Researcher: The target is a DUF4242 domain-containing protein, and the binder is a nanobody, each numbered sequentially along its chain.

Target: MPKYVIEREIPGAGNLTTEELKAISQKSCGVLNKLGPEIQWVESYVTDDKIYCVYVAPNKEMVMEHAKQGGFPANNISEVKRIIDPTTAE

Starting nanobody: EVQLVESGGGLVQPGGSLRLSCAASRFRFLMYNMYWVRQAPGKGLEWVSEISALAGETKYPDSVKGRFTISRDNAKNTLYLQMNSLRPEDTAVYYCAAISLLNDNYDIDYFDYRGQGTLVTVSS

Co-folded model of the target and the binder:
Amino acid sequence: MPKYVIEREIPGAGNLTTEELKAISQKSCGVLNKLGPEIQWVESYVTDDKIYCVYVAPNKEMVMEHAKQGGFPANNISEVKRIIDPTTAE
Amino acid sequence: EVQLVESGGGLVQPGGSLRLSCAASRFRFLMYNMYWVRQAPGKGLEWVSEISALAGETKYPDSVKGRFTISRDNAKNTLYLQMNSLRPEDTAVYYCAAISLLNDNYDIDYFDYRGQGTLVTVSS
Repeated sequence: MPKYVIEREIPGAGNLTTEELKAISQKSCGVLNKLGPEIQWVESYVTDDKIYCVYVAPNKEMVMEHAKQGGFPANNISEVKRIIDPTTAE
Repeated sequence: EVQLVESGGGLVQPGGSLRLSCAASRFRFLMYNMYWVRQAPGKGLEWVSEISALAGETKYPDSVKGRFTISRDNAKNTLYLQMNSLRPEDTAVYYCAAISLLNDNYDIDYFDYRGQGTLVTVSS
């Protein structure tokens, strides 16, 4: 199943409170429940003005549909080709 | 309590410009889709503009497209409407309105919050 990294430009994202992030996460999970088990949210990294989201999905179109239904920006969607970490150097 | 307070209305000649502001307080402005709606004398509410909470997407009906620009400043909790090339048919009370991003109901007669309005009169 392909993995995608989504870049979402959200000015001020780094100042979102725990409760605001909870609310946004609940909306995302609600959309995922409607879309079904083929799309899975792995994790997201919240930075000052951008959120990087990691999803597993059959194609980009399902990632875009999730963003559309949730009202989330999806400024760039990149398919992960390879994963590396320190063990790659071994 | 949530407050939405509109300002910037007034009398302007046809072809003129006005900038409306809406100051929001006591709610997390970033978490709301924001709207301008208007009500001409003896008429119902008419949707004028929308800007989404997170994506910042803007939408306009054909009646104002190209003349009106909605924007938001999340740091100041303020919504704006730049109105150019004003026409007599733009005369109305203009309201700022909000719907939580968690609420997917979109209906011109249903908002979580709506201000008291500011009058715009376009007359020669």

Where is the site?

Modeller: It spans target helix residues A13, N15, E20, A23, I24, Q26, K27 and K34, and loop residues I10 to G12, L16, T17 and G71 to P73. Every structure and outcome here is a computed guess, presumably reasonable but unmeasured. The starting nanobody has no reliable placement on the target.

Researcher: The first trial makes binder replacements L30->H in CDR1, L54->S in CDR2 and L102->W in CDR3. Would it bind weaker or stronger than the start?

Modeller: Weaker, by prediction. Two leucines turn polar and one becomes a bulky aromatic, but neither design docks convincingly, so contacts cannot say why.

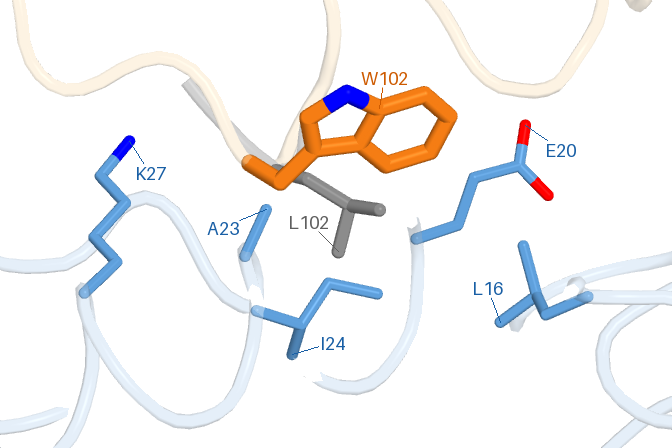
L102->W near target A23, I24 and K27, the old binder overlaid on the new pose, with the old side chain gray, the new orange and target residues blue. The close-ups each come from a single predicted structure, whose polar contacts are dashed; a bond that most other predictions lack is treated as absent in the text.

Researcher: Do R28->H and M31->Y in CDR1, with L101->E in CDR3, damage the interface?

Modeller: Yes, predicted binding suffers. The charge shifts negative, and the placement stays uncertain.

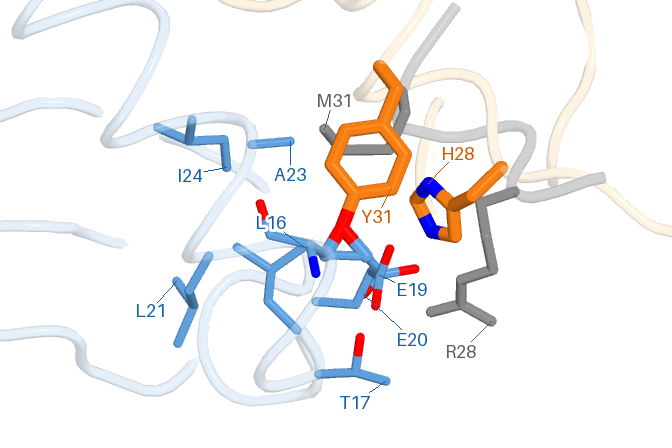
M31->Y and R28->H near target L16, E20 and I24.

Researcher: What follows from M31->K in CDR1 and A55->W in CDR2?

Modeller: Decline, as modelled. Adding a charge and a large ring yields no dependable pose to interpret.

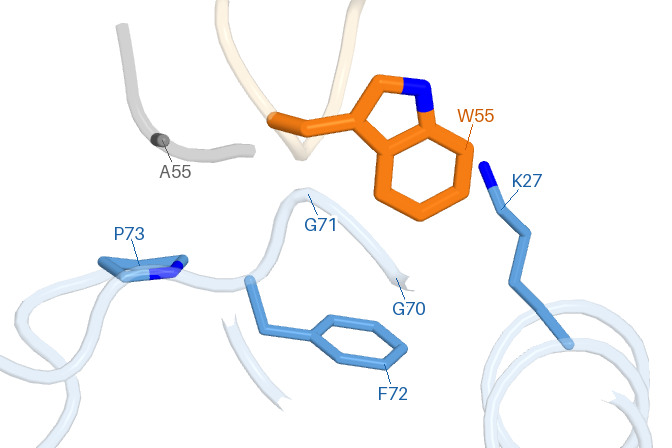
A55->W near target G71, F72 and P73.

Researcher: Would L30->F, L54->V and L102->H, one in each CDR, bind weaker or stronger?

Modeller: Weaker is the prediction, again without a trustworthy interface to explain it.

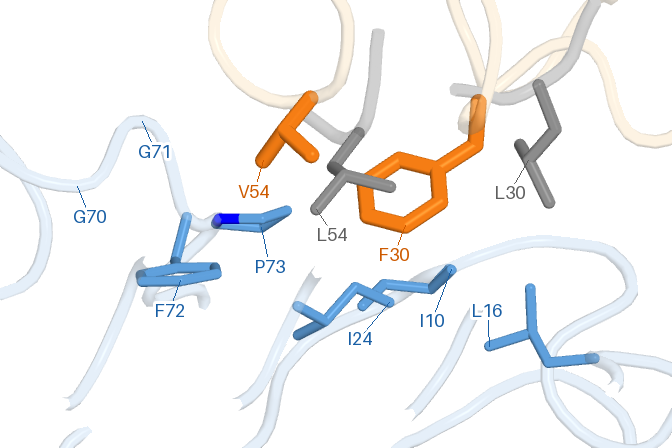
L54->V and L30->F near target I10, L16, I24 and F72.

Researcher: Can you tell me whether R28->F, L30->F and L101->Q harm binding?

Modeller: Yes, it is expected to suffer. Two added aromatics in CDR1 and an amide in CDR3 leave the docking unresolved. The start remains the incumbent, the best design so far.

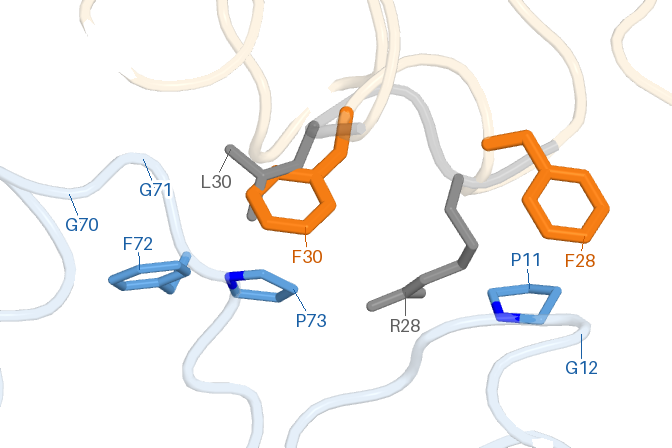
R28->F and L30->F near target P11, G12 and F72, with the old binder overlaid on the new pose.

Researcher: Describe the consequence of R28->K and M31->I, both in CDR1.

Modeller: Improvement, as predicted, and a credible pose emerges. Binder K28 hydrogen-bonds to the backbone of target N15 and rests against E20, while binder I31 meets target E20 and I24. Lysine's amine suits a backbone oxygen, and isoleucine plausibly suits the helix's nonpolar surface. Both carry forward, their contributions unseparated.

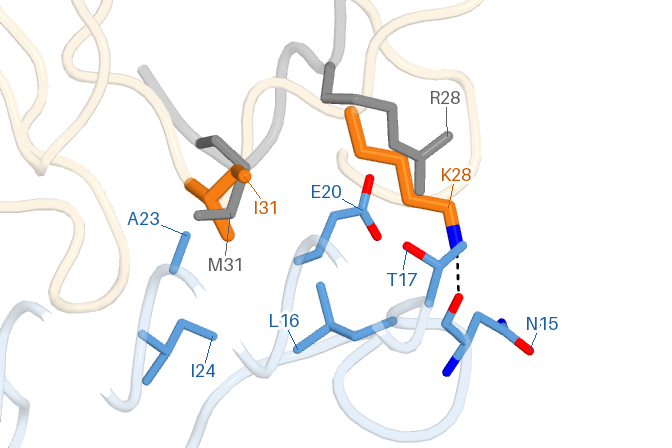
M31->I and R28->K near target N15, E20 and I24.

Researcher: Would K28->T, L30->I and N33->Y, all in CDR1, bind weaker or stronger than this incumbent?

Modeller: Weaker, by prediction, and the pose becomes uncertain. Previously binder K28 reached target N15 and E20, binder L30 lay against target I10 and L16, and binder N33 had no lasting contact. Disturbing the first two may be the cost.

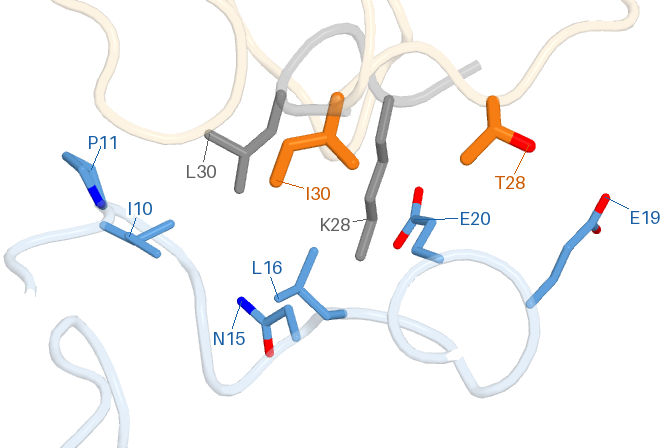
L30->I and K28->T near target I10, N15, L16 and E20.

Researcher: Does L30->I, with Y106->R and D109->G in CDR3, damage the interface?

Modeller: Yes, computed binding suffers. Leucine sits against target I10 and L16, whereas isoleucine only grazes P11 and L16, perhaps because it branches nearer the backbone. Neither CDR3 position engages the target before or after.

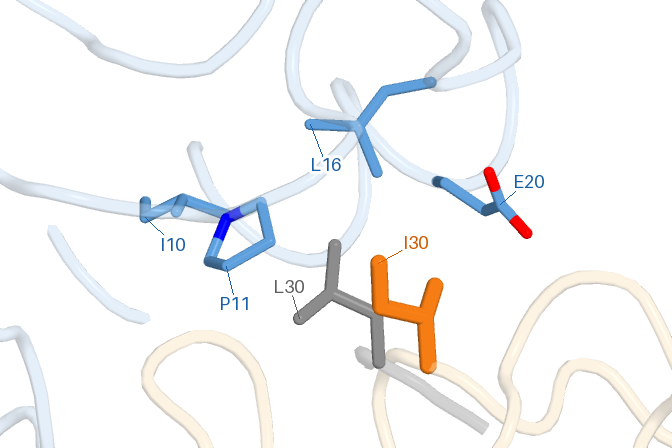
L30->I near target I10, P11 and L16.

Researcher: A verdict on F29->I and L30->M in CDR1, with E57->T in CDR2?

Modeller: Improvement, as modelled. Binder position 30 trades target I10 and L16 for G12 and L16, and binder K28 gains a salt bridge with target E20. Flexible methionine may let the loop settle, though positions 29 and 57, without steady contacts in either design, could act indirectly. All three carry forward.

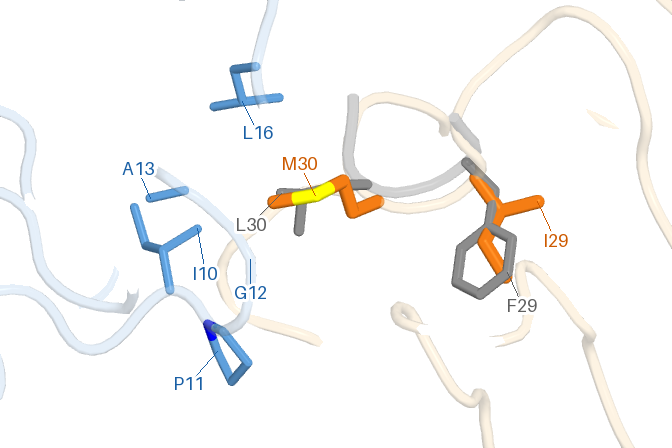
L30->M and F29->I near target I10, G12 and L16.

Researcher: Would Y106->R and D109->G alone make binding weaker or stronger?

Modeller: Probably neither; the predictions are roughly equal, and the incumbent stays. Neither position holds onto the target, old or new. This points to L30->I as the earlier liability beside this pair, although the background differs.

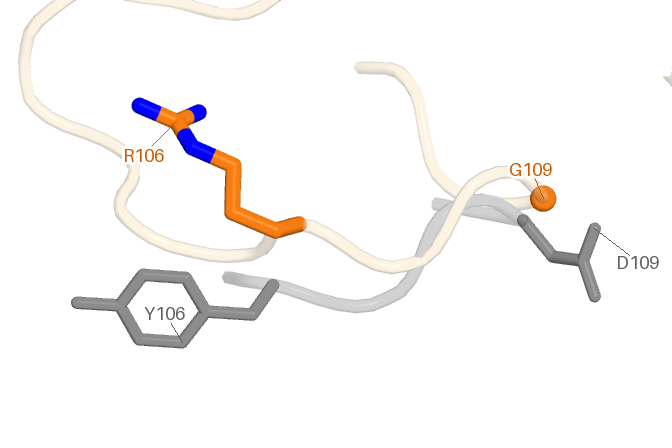
Y106->R and D109->G, with no target residue near enough to draw.

Researcher: Do K28->T and M30->I, with Y110->S in CDR3, damage the interface?

Modeller: Yes, predicted binding suffers. Short, neutral threonine hydrogen-bonds to target E20 but gives up the salt bridge and the bond to target N15. Binder I30 meets target I10 instead of G12 and L16, and binder framework residue N74 loses its hydrogen bond to the target P11 backbone. Position 110 has no steady contact either way.

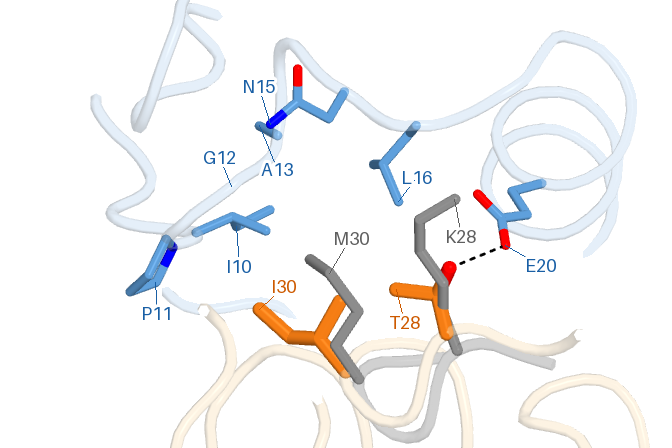
K28->T and M30->I near target I10, N15, L16 and E20.

Researcher: What is the effect of N105->D and Y106->R in CDR3?

Modeller: None, or nearly none, is predicted. Like the residues they replace, the new charges find no lasting target partner. The incumbent stays.

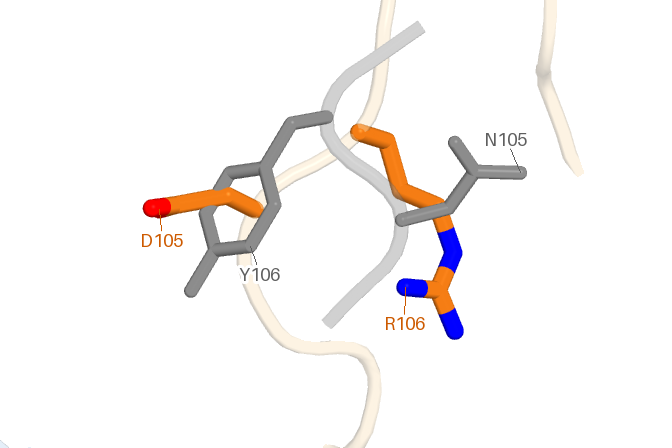
N105->D and Y106->R, with the old binder overlaid on the new pose and no target residue near enough to draw.

Researcher: Would N33->H in CDR1, with Y106->R and D107->S in CDR3, bind weaker or stronger?

Modeller: Stronger, by prediction, and all three carry forward. None contacts the target steadily before or after, but binder L54 gains a hydrophobic contact with target I10. An indirect adjustment of the loops is plausible, with no single replacement isolated as its cause.

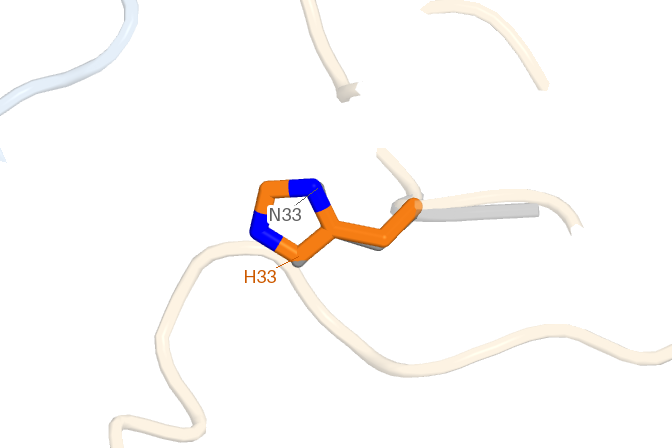
N33->H, with no target residue near enough to draw.

Researcher: Do A55->G in CDR2 and L102->D in CDR3 harm the interface?

Modeller: Yes, modelled binding suffers greatly. Binder L102 lies along target A23, Q26 and K27; aspartate keeps none of this, probably because that surface needs nonpolar bulk. Binder A55 makes a backbone-to-backbone hydrogen bond with target G71 and leans on P73, whereas glycine only brushes both. Binder S52 and G56 pick up bonds to the G71 backbone, but binder K28 and I31 lose packing against target N15 and I24, respectively.

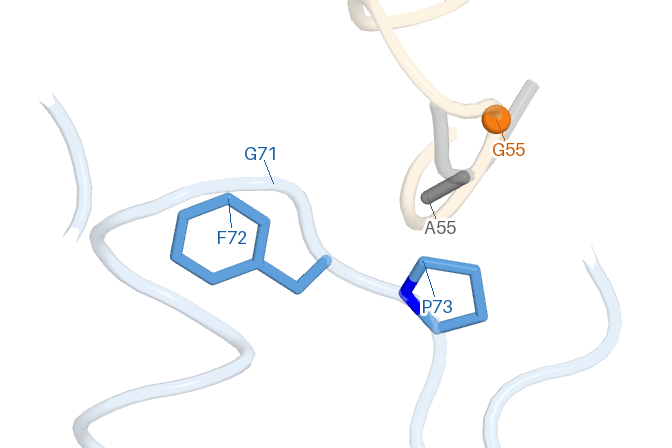
A55->G near target G71, F72 and P73.

Researcher: A verdict on L54->N and A55->T in CDR2?

Modeller: Decline, predicted to be large, with no reliable pose left. Binder L54 nestles among target I10, I24 and F72, a hydrophobic cluster likely unsuited to asparagine. Threonine may also crowd alanine's place beside target G71 and P73.

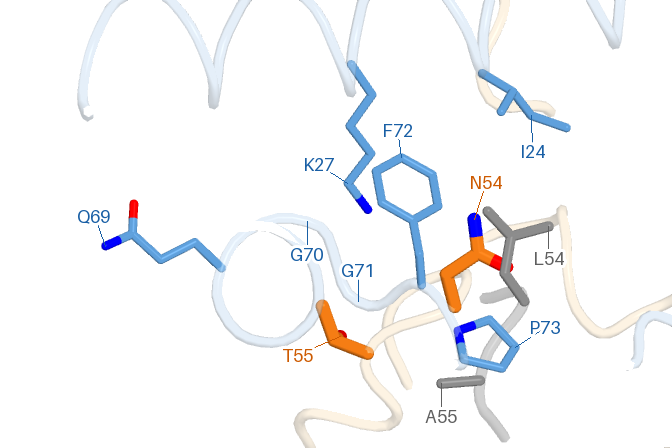
L54->N and A55->T near target I24, G71, F72 and P73.

Researcher: Would M30->F and A55->P bind weaker or stronger?

Modeller: Far weaker, as computed, and the placement turns uncertain. Proline lacks the backbone NH that alanine may use to bond with target G71. A rigid ring might also fit poorly where the incumbent's M30 touches target I10, G12 and L16.

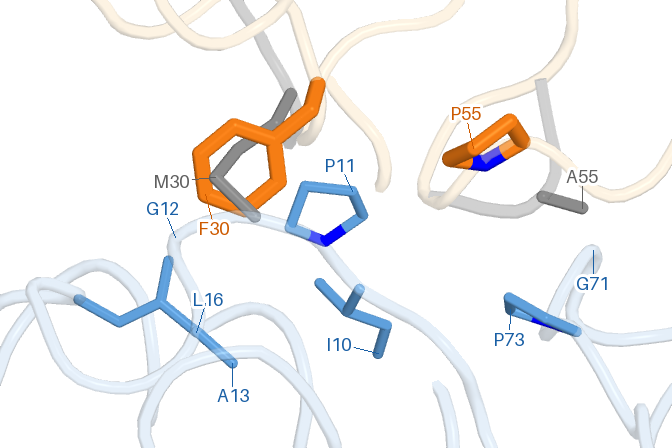
M30->F and A55->P near target I10, L16, G71 and P73.

Researcher: Do I31->V, L54->P and A55->V damage the interface?

Modeller: Yes, predicted binding suffers badly, without a dependable pose. Valine at 31 offers less surface to target E20 and I24, proline may distort CDR2 at the hydrophobic cluster, and valine at 55 may crowd target P73. Their effects cannot be separated.

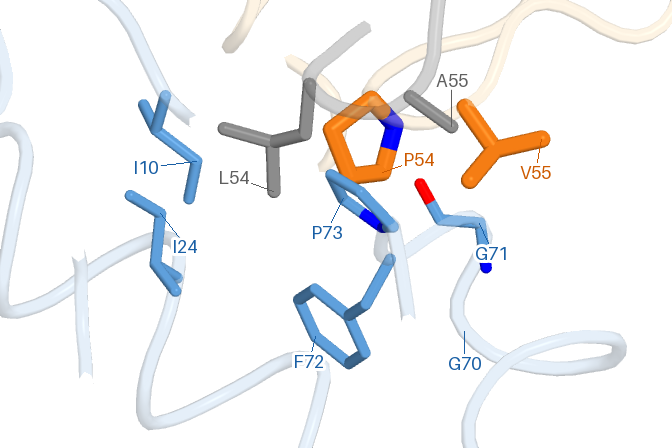
L54->P and A55->V near target I10, I24, F72 and P73.

Researcher: Which design is best overall?

Modeller: The one carrying R28->K, F29->I, L30->M, M31->I, N33->H, E57->T, Y106->R and D107->S. It is predicted to be far better than the start, with moderate confidence in its interface.

Final nanobody: EVQLVESGGGLVQPGGSLRLSCAASRFKIMIYHMYWVRQAPGKGLEWVSEISALAGTTKYPDSVKGRFTISRDNAKNTLYLQMNSLRPEDTAVYYCAAISLLNDNRSIDYFDYRGQGTLVTVSS

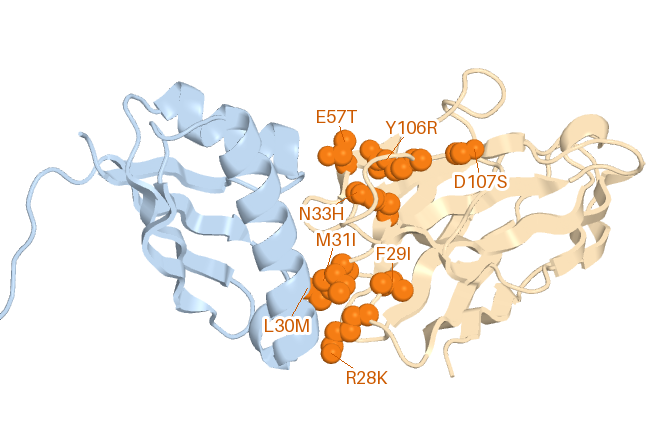
The final complex, target pale blue and binder pale orange, with side chains that differ from the start as orange spheres.

Researcher: What does this target want from a binder?

Modeller: In CDR1, the predictions favor lysine at 28 for target N15 and E20, flexible methionine at 30 for target I10, G12 and L16, and isoleucine at 31 for target E20 and I24. In CDR2, they favor leucine at 54 against target I10, I24 and F72, and small alanine at 55 beside target G71 and P73. In CDR3, binder L101 and L102 cover the helix around target K27, which forms a salt bridge with binder D104. Framework N74 adds a bond to the target P11 backbone.

The predictions disfavor designs with threonine at binder position 28, isoleucine or phenylalanine at 30, polar residues or proline at 54, glycine or larger residues than alanine at 55, and aspartate at 102. Because the replacements come in groups, each individual preference remains an inference.